Biochemist: The target is a thioesterase domain-containing protein from Aspergillus.

Target sequence: MSTSPVANHPLTRCLRSNPALTETTLYSDLPPTIRHSKDRYTLLDADKIASFPLIFWDPSSKSSTMIFHLGPSLSGYPGLVHGGVLATLLDEGFATALFKADPTRVPLTVDLNIRYRKAAPTGEVYALWASVHDADEDAAKVTGWIELLGTDADLAGDLNGERVVVSAEASFKWVRPVGI

Starting minibinder: DIAKWIFERHKEFFVKYPKTSARAGEKIIRRLDKLKEEGNPPTKEEANEIAEKYIEKAKKLMQ

Predicted starting complex, target first:
């Protein structure tokens, strides 16, 4: 039984109780050749992101939830997660949602428009929500946000975005799989 | 597991509104955990009463 703050988090336990969702970890669905290159993912470390984030995928809405803990070595200013780390997570989370939506092709980021809304303390559990839109043969768009979990905000505040630390919109271009 | 039992009892809500229900479910489970930590683990009936309050609030906020 895991004692991890991600695995035991109330949101994780809620999502696990929904059979319409599938659960994986970040990169677990990638082909071995591509996943091998991801072994050098620099954000995975005991004081950064201690384990691969959990991913919950909803095929009916083409949306995903990624849950992770952001450790103290990810700070920019003391105690605050570096804005570049949040941007990297948005890019990874959005690309992951696109790969869930079409696992036969690789999405490449064209643009990523980020609005930083609140300071993000280190040592906390976060959720990244991603929704795929306007996917066609050549391109796709993704919107989403990262929110701080476990705050004192009530349900109305949560639904009104009071926990959101960063939001984003992005465009991606589909490319052929490697070796074709 | 009380969380799985609540989900099955309210399955239409949790499946139909995945984002809203996830936030409601998070609050429900936090409340249940707090009661356990205080030495007052809830019965299934008490847990469902808590769940219904959050679910009804979430439904009103969507309208």
């Amino acid at each position: 039984m895991s004692t991890s703050p991600v695995a035991n988090h109330p949101l994780t336990r809620c999502l696990r109780s929904n059979p319409a969702l599938t659960e994986t970890t970040l990169y677990s669905d990638l082909p071995p050749t591509i996943r091998h290159s991801k072994d050098r993912y620099t954000l995975l470390d005991a004081d950064k992101i201690a384990s691969f984030p959990l991913i919950f995928w909803d095929p009916s809405s083409k949306s995903s939830t990624m849950i992770f803990h952001l450790g103290p070595s990810l700070s920019g200013y003391p105690g605050l997660v570096h804005g570049g780390v949040l941007a990297t997570l948005l890019d990874e989370g959005f690309a992951t949602a696109l790969f869930k939506a079409d696992p036969t092709r690789v999405p490449l980021t064209v643009d990523l428009n980020i609005r930083y809304r609140k300071a993000a303390p280190t040592g906390e559990v976060y959720a990244l929500w991603a929704s795929v839109h306007d996917a066609d043969e050549d391109a796709a768009k993704v919107t989403g946000w990262i929110e701080l979990l476990g705050t004192d905000a009530d349900l109305a505040g949560d639904l009104n975005g009071e926990r959101v630390v960063v939001s984003a919109e992005a465009s991606f271009k589909w490319v052929r799989p490697v070796g074709i | 597991d009380i969380a799985k039992w609540i989900f099955e009892r309210h399955k239409e809500f949790f499946v139909k509104y995945p984002k809203t229900s996830a936030r409601a479910g998070e609050k429900i489970i936090r409340r249940l955990d707090k009661l356990k930590e205080e030495g007052n683990p809830p019965t299934k009936e008490e847990a469902n009463e808590i769940a219904e309050k959050y679910i009804e609030k979430a439904k009103k906020l969507m309208q």

Structural biologist: All structures and binding outcomes here are predictions, with no experimental measurements behind them.

Biochemist: Does the binder mutation A58Q help or harm binding?

Structural biologist: It harms predicted binding. A58, in helix 3, only grazes the target's L155, and glutamine finds no steady partner. Contacts elsewhere shift both ways without clearly explaining the loss. The starting design remains the reference, our best so far.

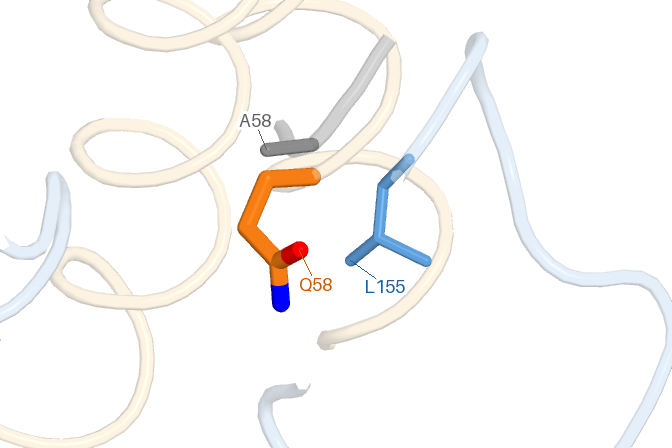
A58Q near target L155, with the old side chain gray, the new one orange and target residues blue. Dashes in these pictures mark polar contacts in a single prediction; a bond that most other predictions lack is treated as absent in the text.

Biochemist: Does F14Y loosen the binder's hold?

Structural biologist: Yes, the modelled hold is weaker. F14, in helix 1, packs against target C14 and makes a backbone hydrogen bond with target N18. Tyrosine barely reaches either, so its added hydroxyl may fit poorly here. We keep phenylalanine.

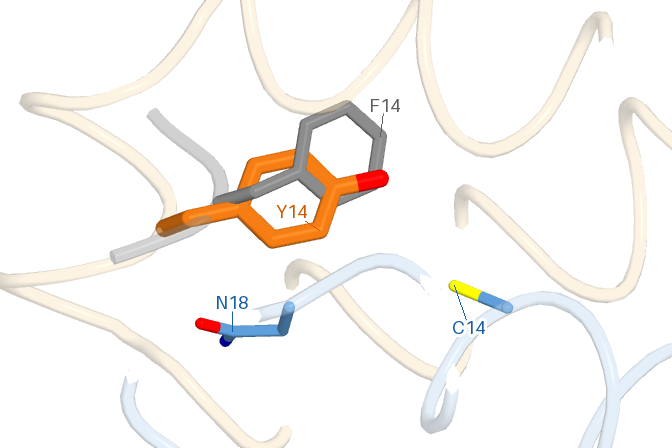
F14Y with target C14 and N18.

Biochemist: Does L61F compromise binding?

Structural biologist: No, predicted binding is intact. In helix 3, leucine lies against target L155, A156 and L159, while phenylalanine lies against L159 and N160. That looks like an even trade, and leucine stays.

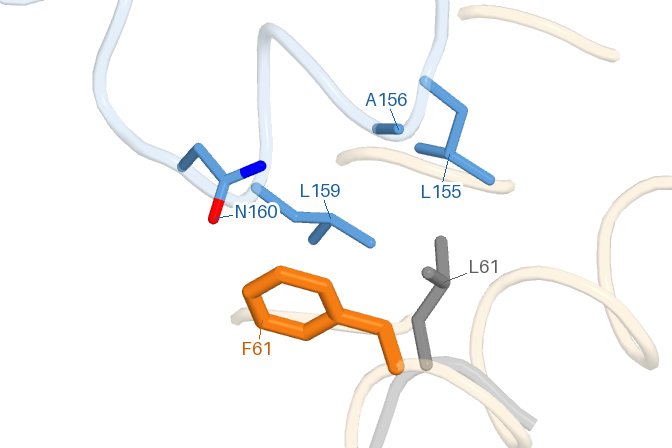
L61F with target L155, A156, L159 and N160.

Biochemist: What happens with A22L?

Structural biologist: Computed binding decreases. A22, in helix 2, rests on target W129. Leucine adds target L15, but the binder's K19 loses its packing on W129, and its R23 no longer packs on target D158. The extra bulk may displace these neighbors, so alanine stays.

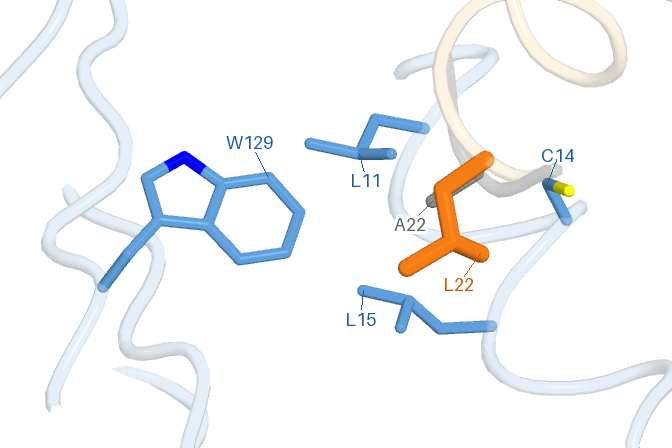
A22L with target L11, C14, L15 and W129.

Biochemist: How should A3M compare with the reference?

Structural biologist: It is likely comparable. Alanine in helix 1 just brushes target S17, and methionine brushes C14 and S17 without settling against either. The reference stands.

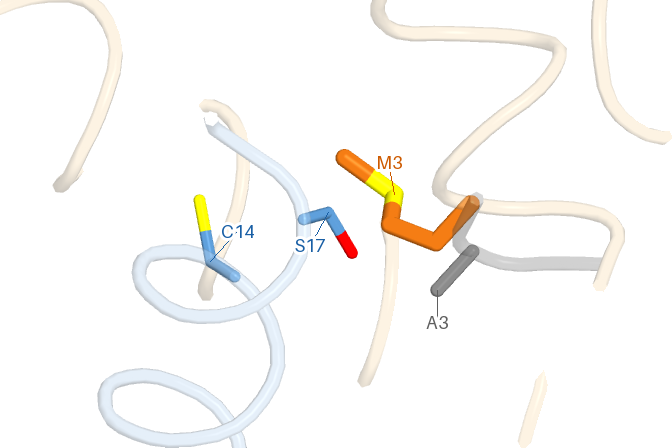
A3M with target C14 and S17.

Biochemist: Is A58I a help or a harm?

Structural biologist: Neither, in the prediction. Isoleucine does pack on target L155, but helix 2 gives up some packing on target W129, D158 and L159, perhaps cancelling the gain. It is not kept.

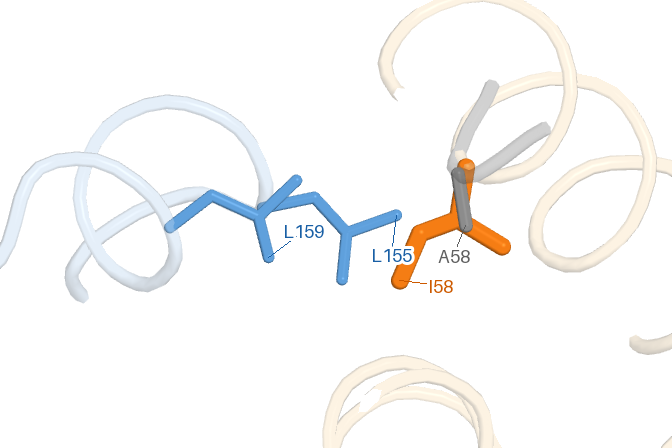
A58I with target L155 and L159.

Biochemist: Does P18F reduce the hold?

Structural biologist: No, the predicted hold becomes firmer. Proline in helix 2 hardly touches target D58 and S61. Phenylalanine packs against the target's L21, D58, S63, S64 and W129, mostly strand residues. A large, flat ring probably covers surface that proline leaves bare. This design becomes the reference.

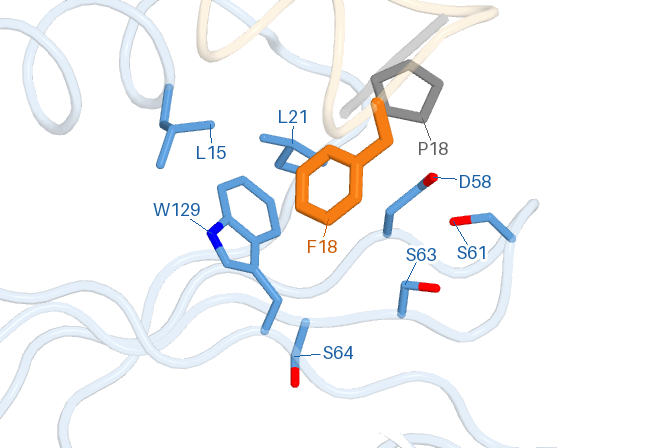
P18F with target L21, D58, S63, S64 and W129.

Biochemist: Is binding compromised by K19Y at the next step?

Structural biologist: No, it is predicted to strengthen. Lysine in helix 2 already lies on target W129 and W145. Tyrosine keeps both, adds packing on target E147 and L159, and hydrogen-bonds to E147. An aromatic ring with a polar tip seems well matched to tryptophans beside a carboxylate. The reference now carries P18F/K19Y.

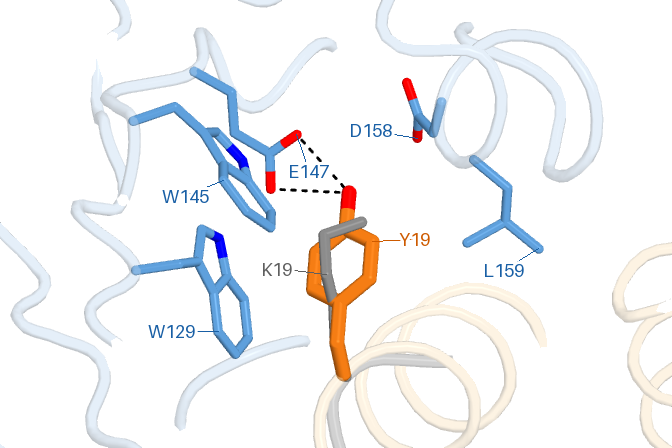
K19Y with target W129, W145, E147 and L159.

Biochemist: Suppose we introduce V15T. What happens?

Structural biologist: Modelled binding stays put. Valine in helix 1 only skims target N18, A20 and S60, and the similarly shaped threonine skims N18. Little seems to be at stake, and valine stays.

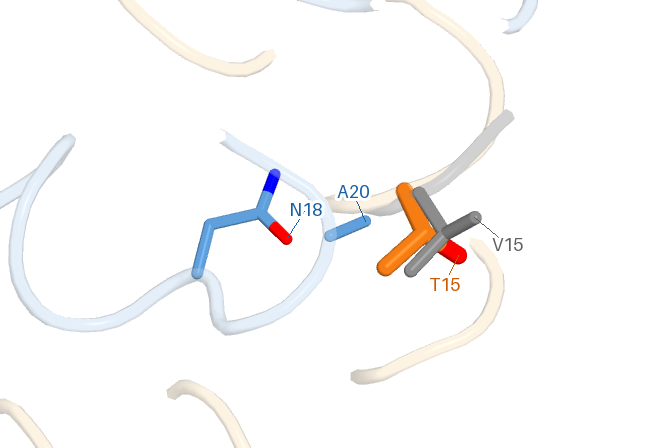
V15T with target N18 and A20.

Biochemist: What is the expected outcome of Y19Q?

Structural biologist: Binding is likely impaired. Glutamine still packs on both target tryptophans and hydrogen-bonds to target S131, but loses tyrosine's contacts with E147 and L159. This suggests that the ring and its reach matter more than simply having a hydrogen bond. Y19 stays.

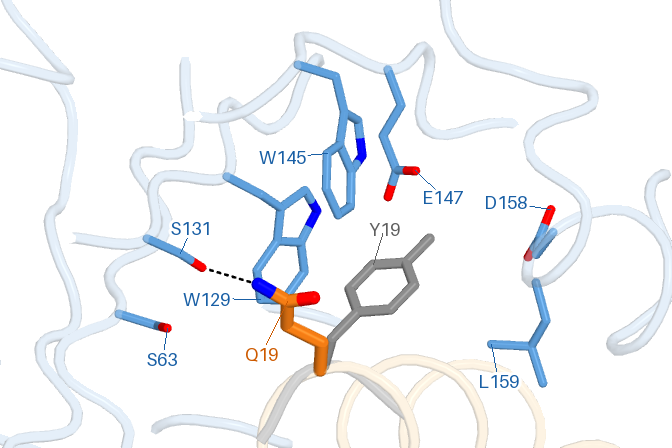
Y19Q with target W129, S131, W145, E147 and L159.

Biochemist: Tell me plainly whether A3F helps or harms.

Structural biologist: It helps, by prediction. Where alanine barely meets target S17, phenylalanine packs against both C14 and S17 on a target helix. Methionine only brushes them in the earlier background, so a broad, rigid ring may matter more than length. A3F joins the reference.

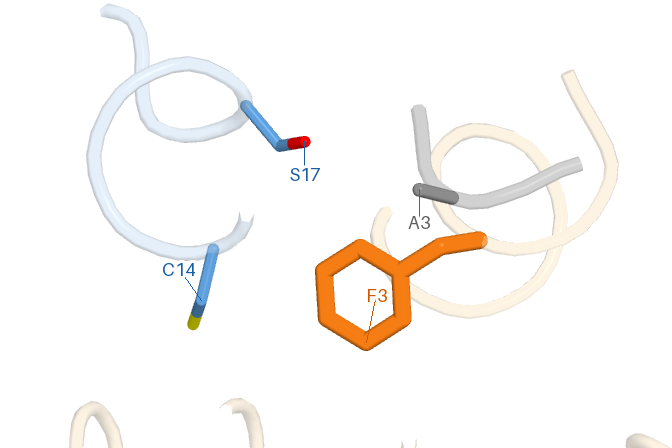
A3F with target C14 and S17.

Biochemist: Does R30A weaken the hold?

Structural biologist: No, the computed hold is about the same. Arginine in helix 2 packs on target P10 and T151 and hydrogen-bonds to H9 and the backbone of G150 and T151. Alanine retains only P10. Those polar contacts with loops may barely repay the cost of shedding water and ordering a flexible side chain. With no gain, R30 stays.

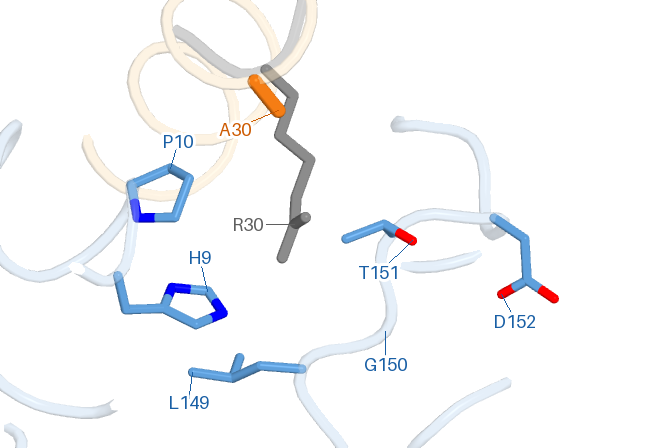
R30A with target H9, P10, G150 and T151.

Biochemist: Tell me if F14L compromises binding.

Structural biologist: It doesn't; predicted binding holds. In this reference F14 only grazes target N18, as does leucine. The position now looks peripheral, although tyrosine fares worse in the starting background. The reference is unchanged.

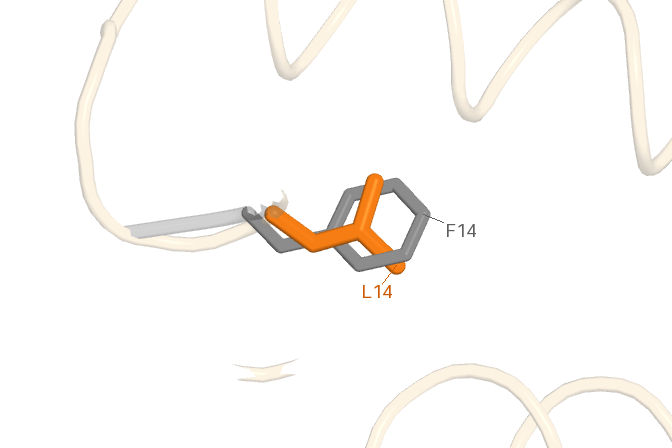
F14L, with no target residue close enough to be drawn.

Biochemist: Where does R31K take binding?

Structural biologist: It stays level in the model. Neither side chain at this helix 2 position has a lasting contact with the target, and the positive charge is conserved. Arginine remains.

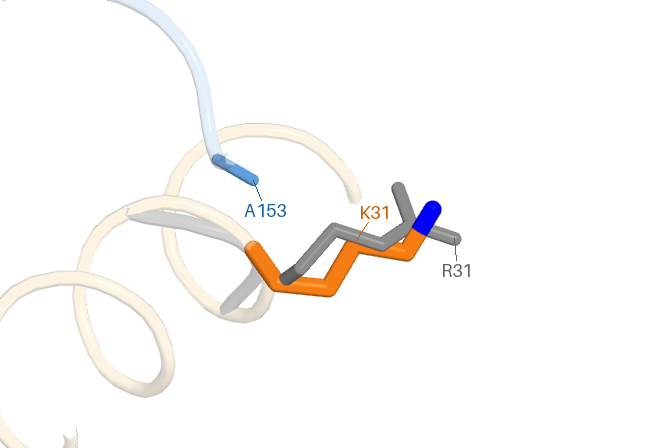
R31K near target A153.

Biochemist: How is F7T expected to fare against the reference?

Structural biologist: Comparably. F7, in helix 1, packs on target S17, N18 and P19, whereas threonine hardly reaches S17. The contacts don't explain why losing that packing costs so little. We keep F7.

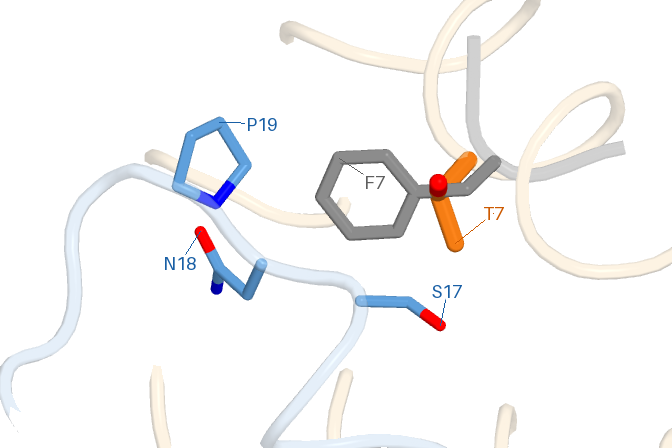
F7T with target S17, N18 and P19.

Biochemist: Does G25R help or harm?

Structural biologist: It harms predicted binding severely. G25, in helix 2, lightly touches target C14. With arginine, no reliable binding pose emerges, so its contacts can't be described. Most likely the binder helix runs too close to the target here to admit a long, charged side chain. Glycine stays.

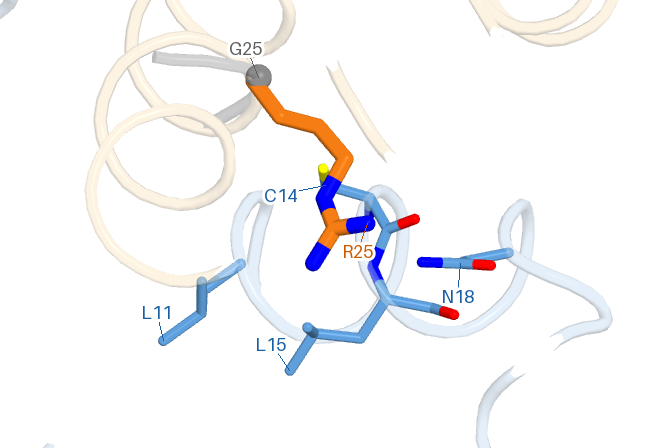
G25R laid onto the earlier design's pose, with target L11, C14, L15 and N18.

Biochemist: Does A58R reduce the hold?

Structural biologist: No, the predicted hold is essentially unaffected, and alanine stays. Arginine only skims target L155 and L159, while packing on L159 passes from the binder's L61 to its T20. Since arginine and isoleucine are tolerated, neither size nor polarity alone explains the glutamine result.

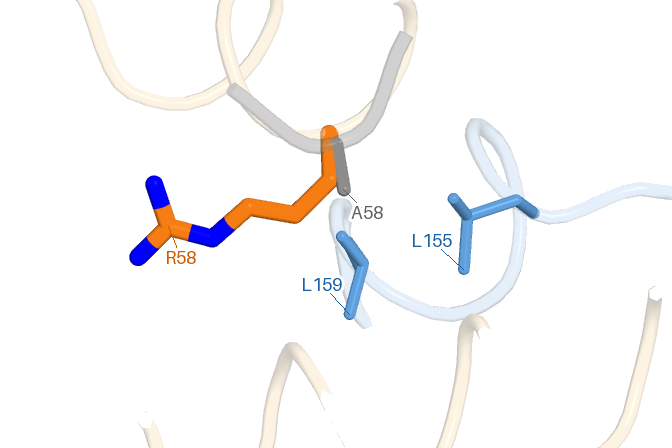
A58R with target L155 and L159.

Biochemist: Which design comes out best overall?

Structural biologist: The one carrying A3F/P18F/K19Y. Its predicted binding is far better than the starting design's, and its interface is modelled with confidence.

Final sequence: DIFKWIFERHKEFFVKYFYTSARAGEKIIRRLDKLKEEGNPPTKEEANEIAEKYIEKAKKLMQ

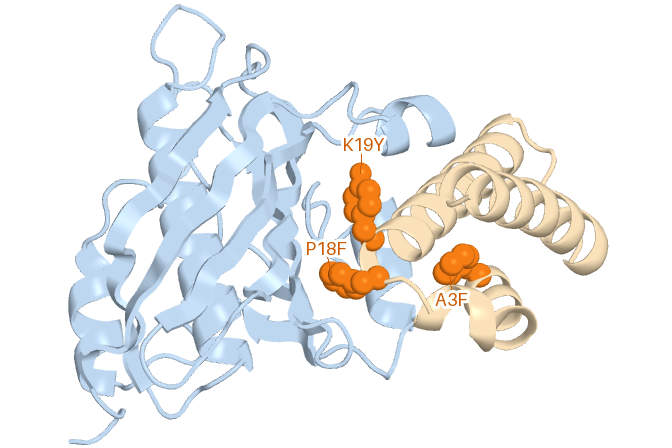
The final complex, with the target pale blue, the binder pale orange and the side chains that differ from the start as orange spheres.

Biochemist: So what does this target want from a binder?

Structural biologist: The predictions favor aromatic side chains at three binder positions. Phenylalanine at 18 covers the target surface formed by L21, D58, S63 to T65 and W129. Tyrosine at 19 lies on target W129, W145 and L159 and hydrogen-bonds to E147. Phenylalanine at 3 rests on target C14 and S17.

Helix 2 supplies most of the remaining interface, though these side chains go untested. The binder's R23 forms salt bridges with target E147 and D158, its K27 with D152 and D158, and its D33 with R13. Its E26 and I29 pack around target P10. From helix 3, Y54 and L61 cover the target's L155, A156 and L159.

The predictions also favor keeping binder positions 22 and 25 small, as alanine and glycine. Avoid arginine at 25 above all, along with leucine at 22, tyrosine at 14 and glutamine at 19 or 58. Positions 7, 15, 30, 31 and 61 tolerate the replacements tried, so even a side chain with many modelled contacts may add little to predicted binding.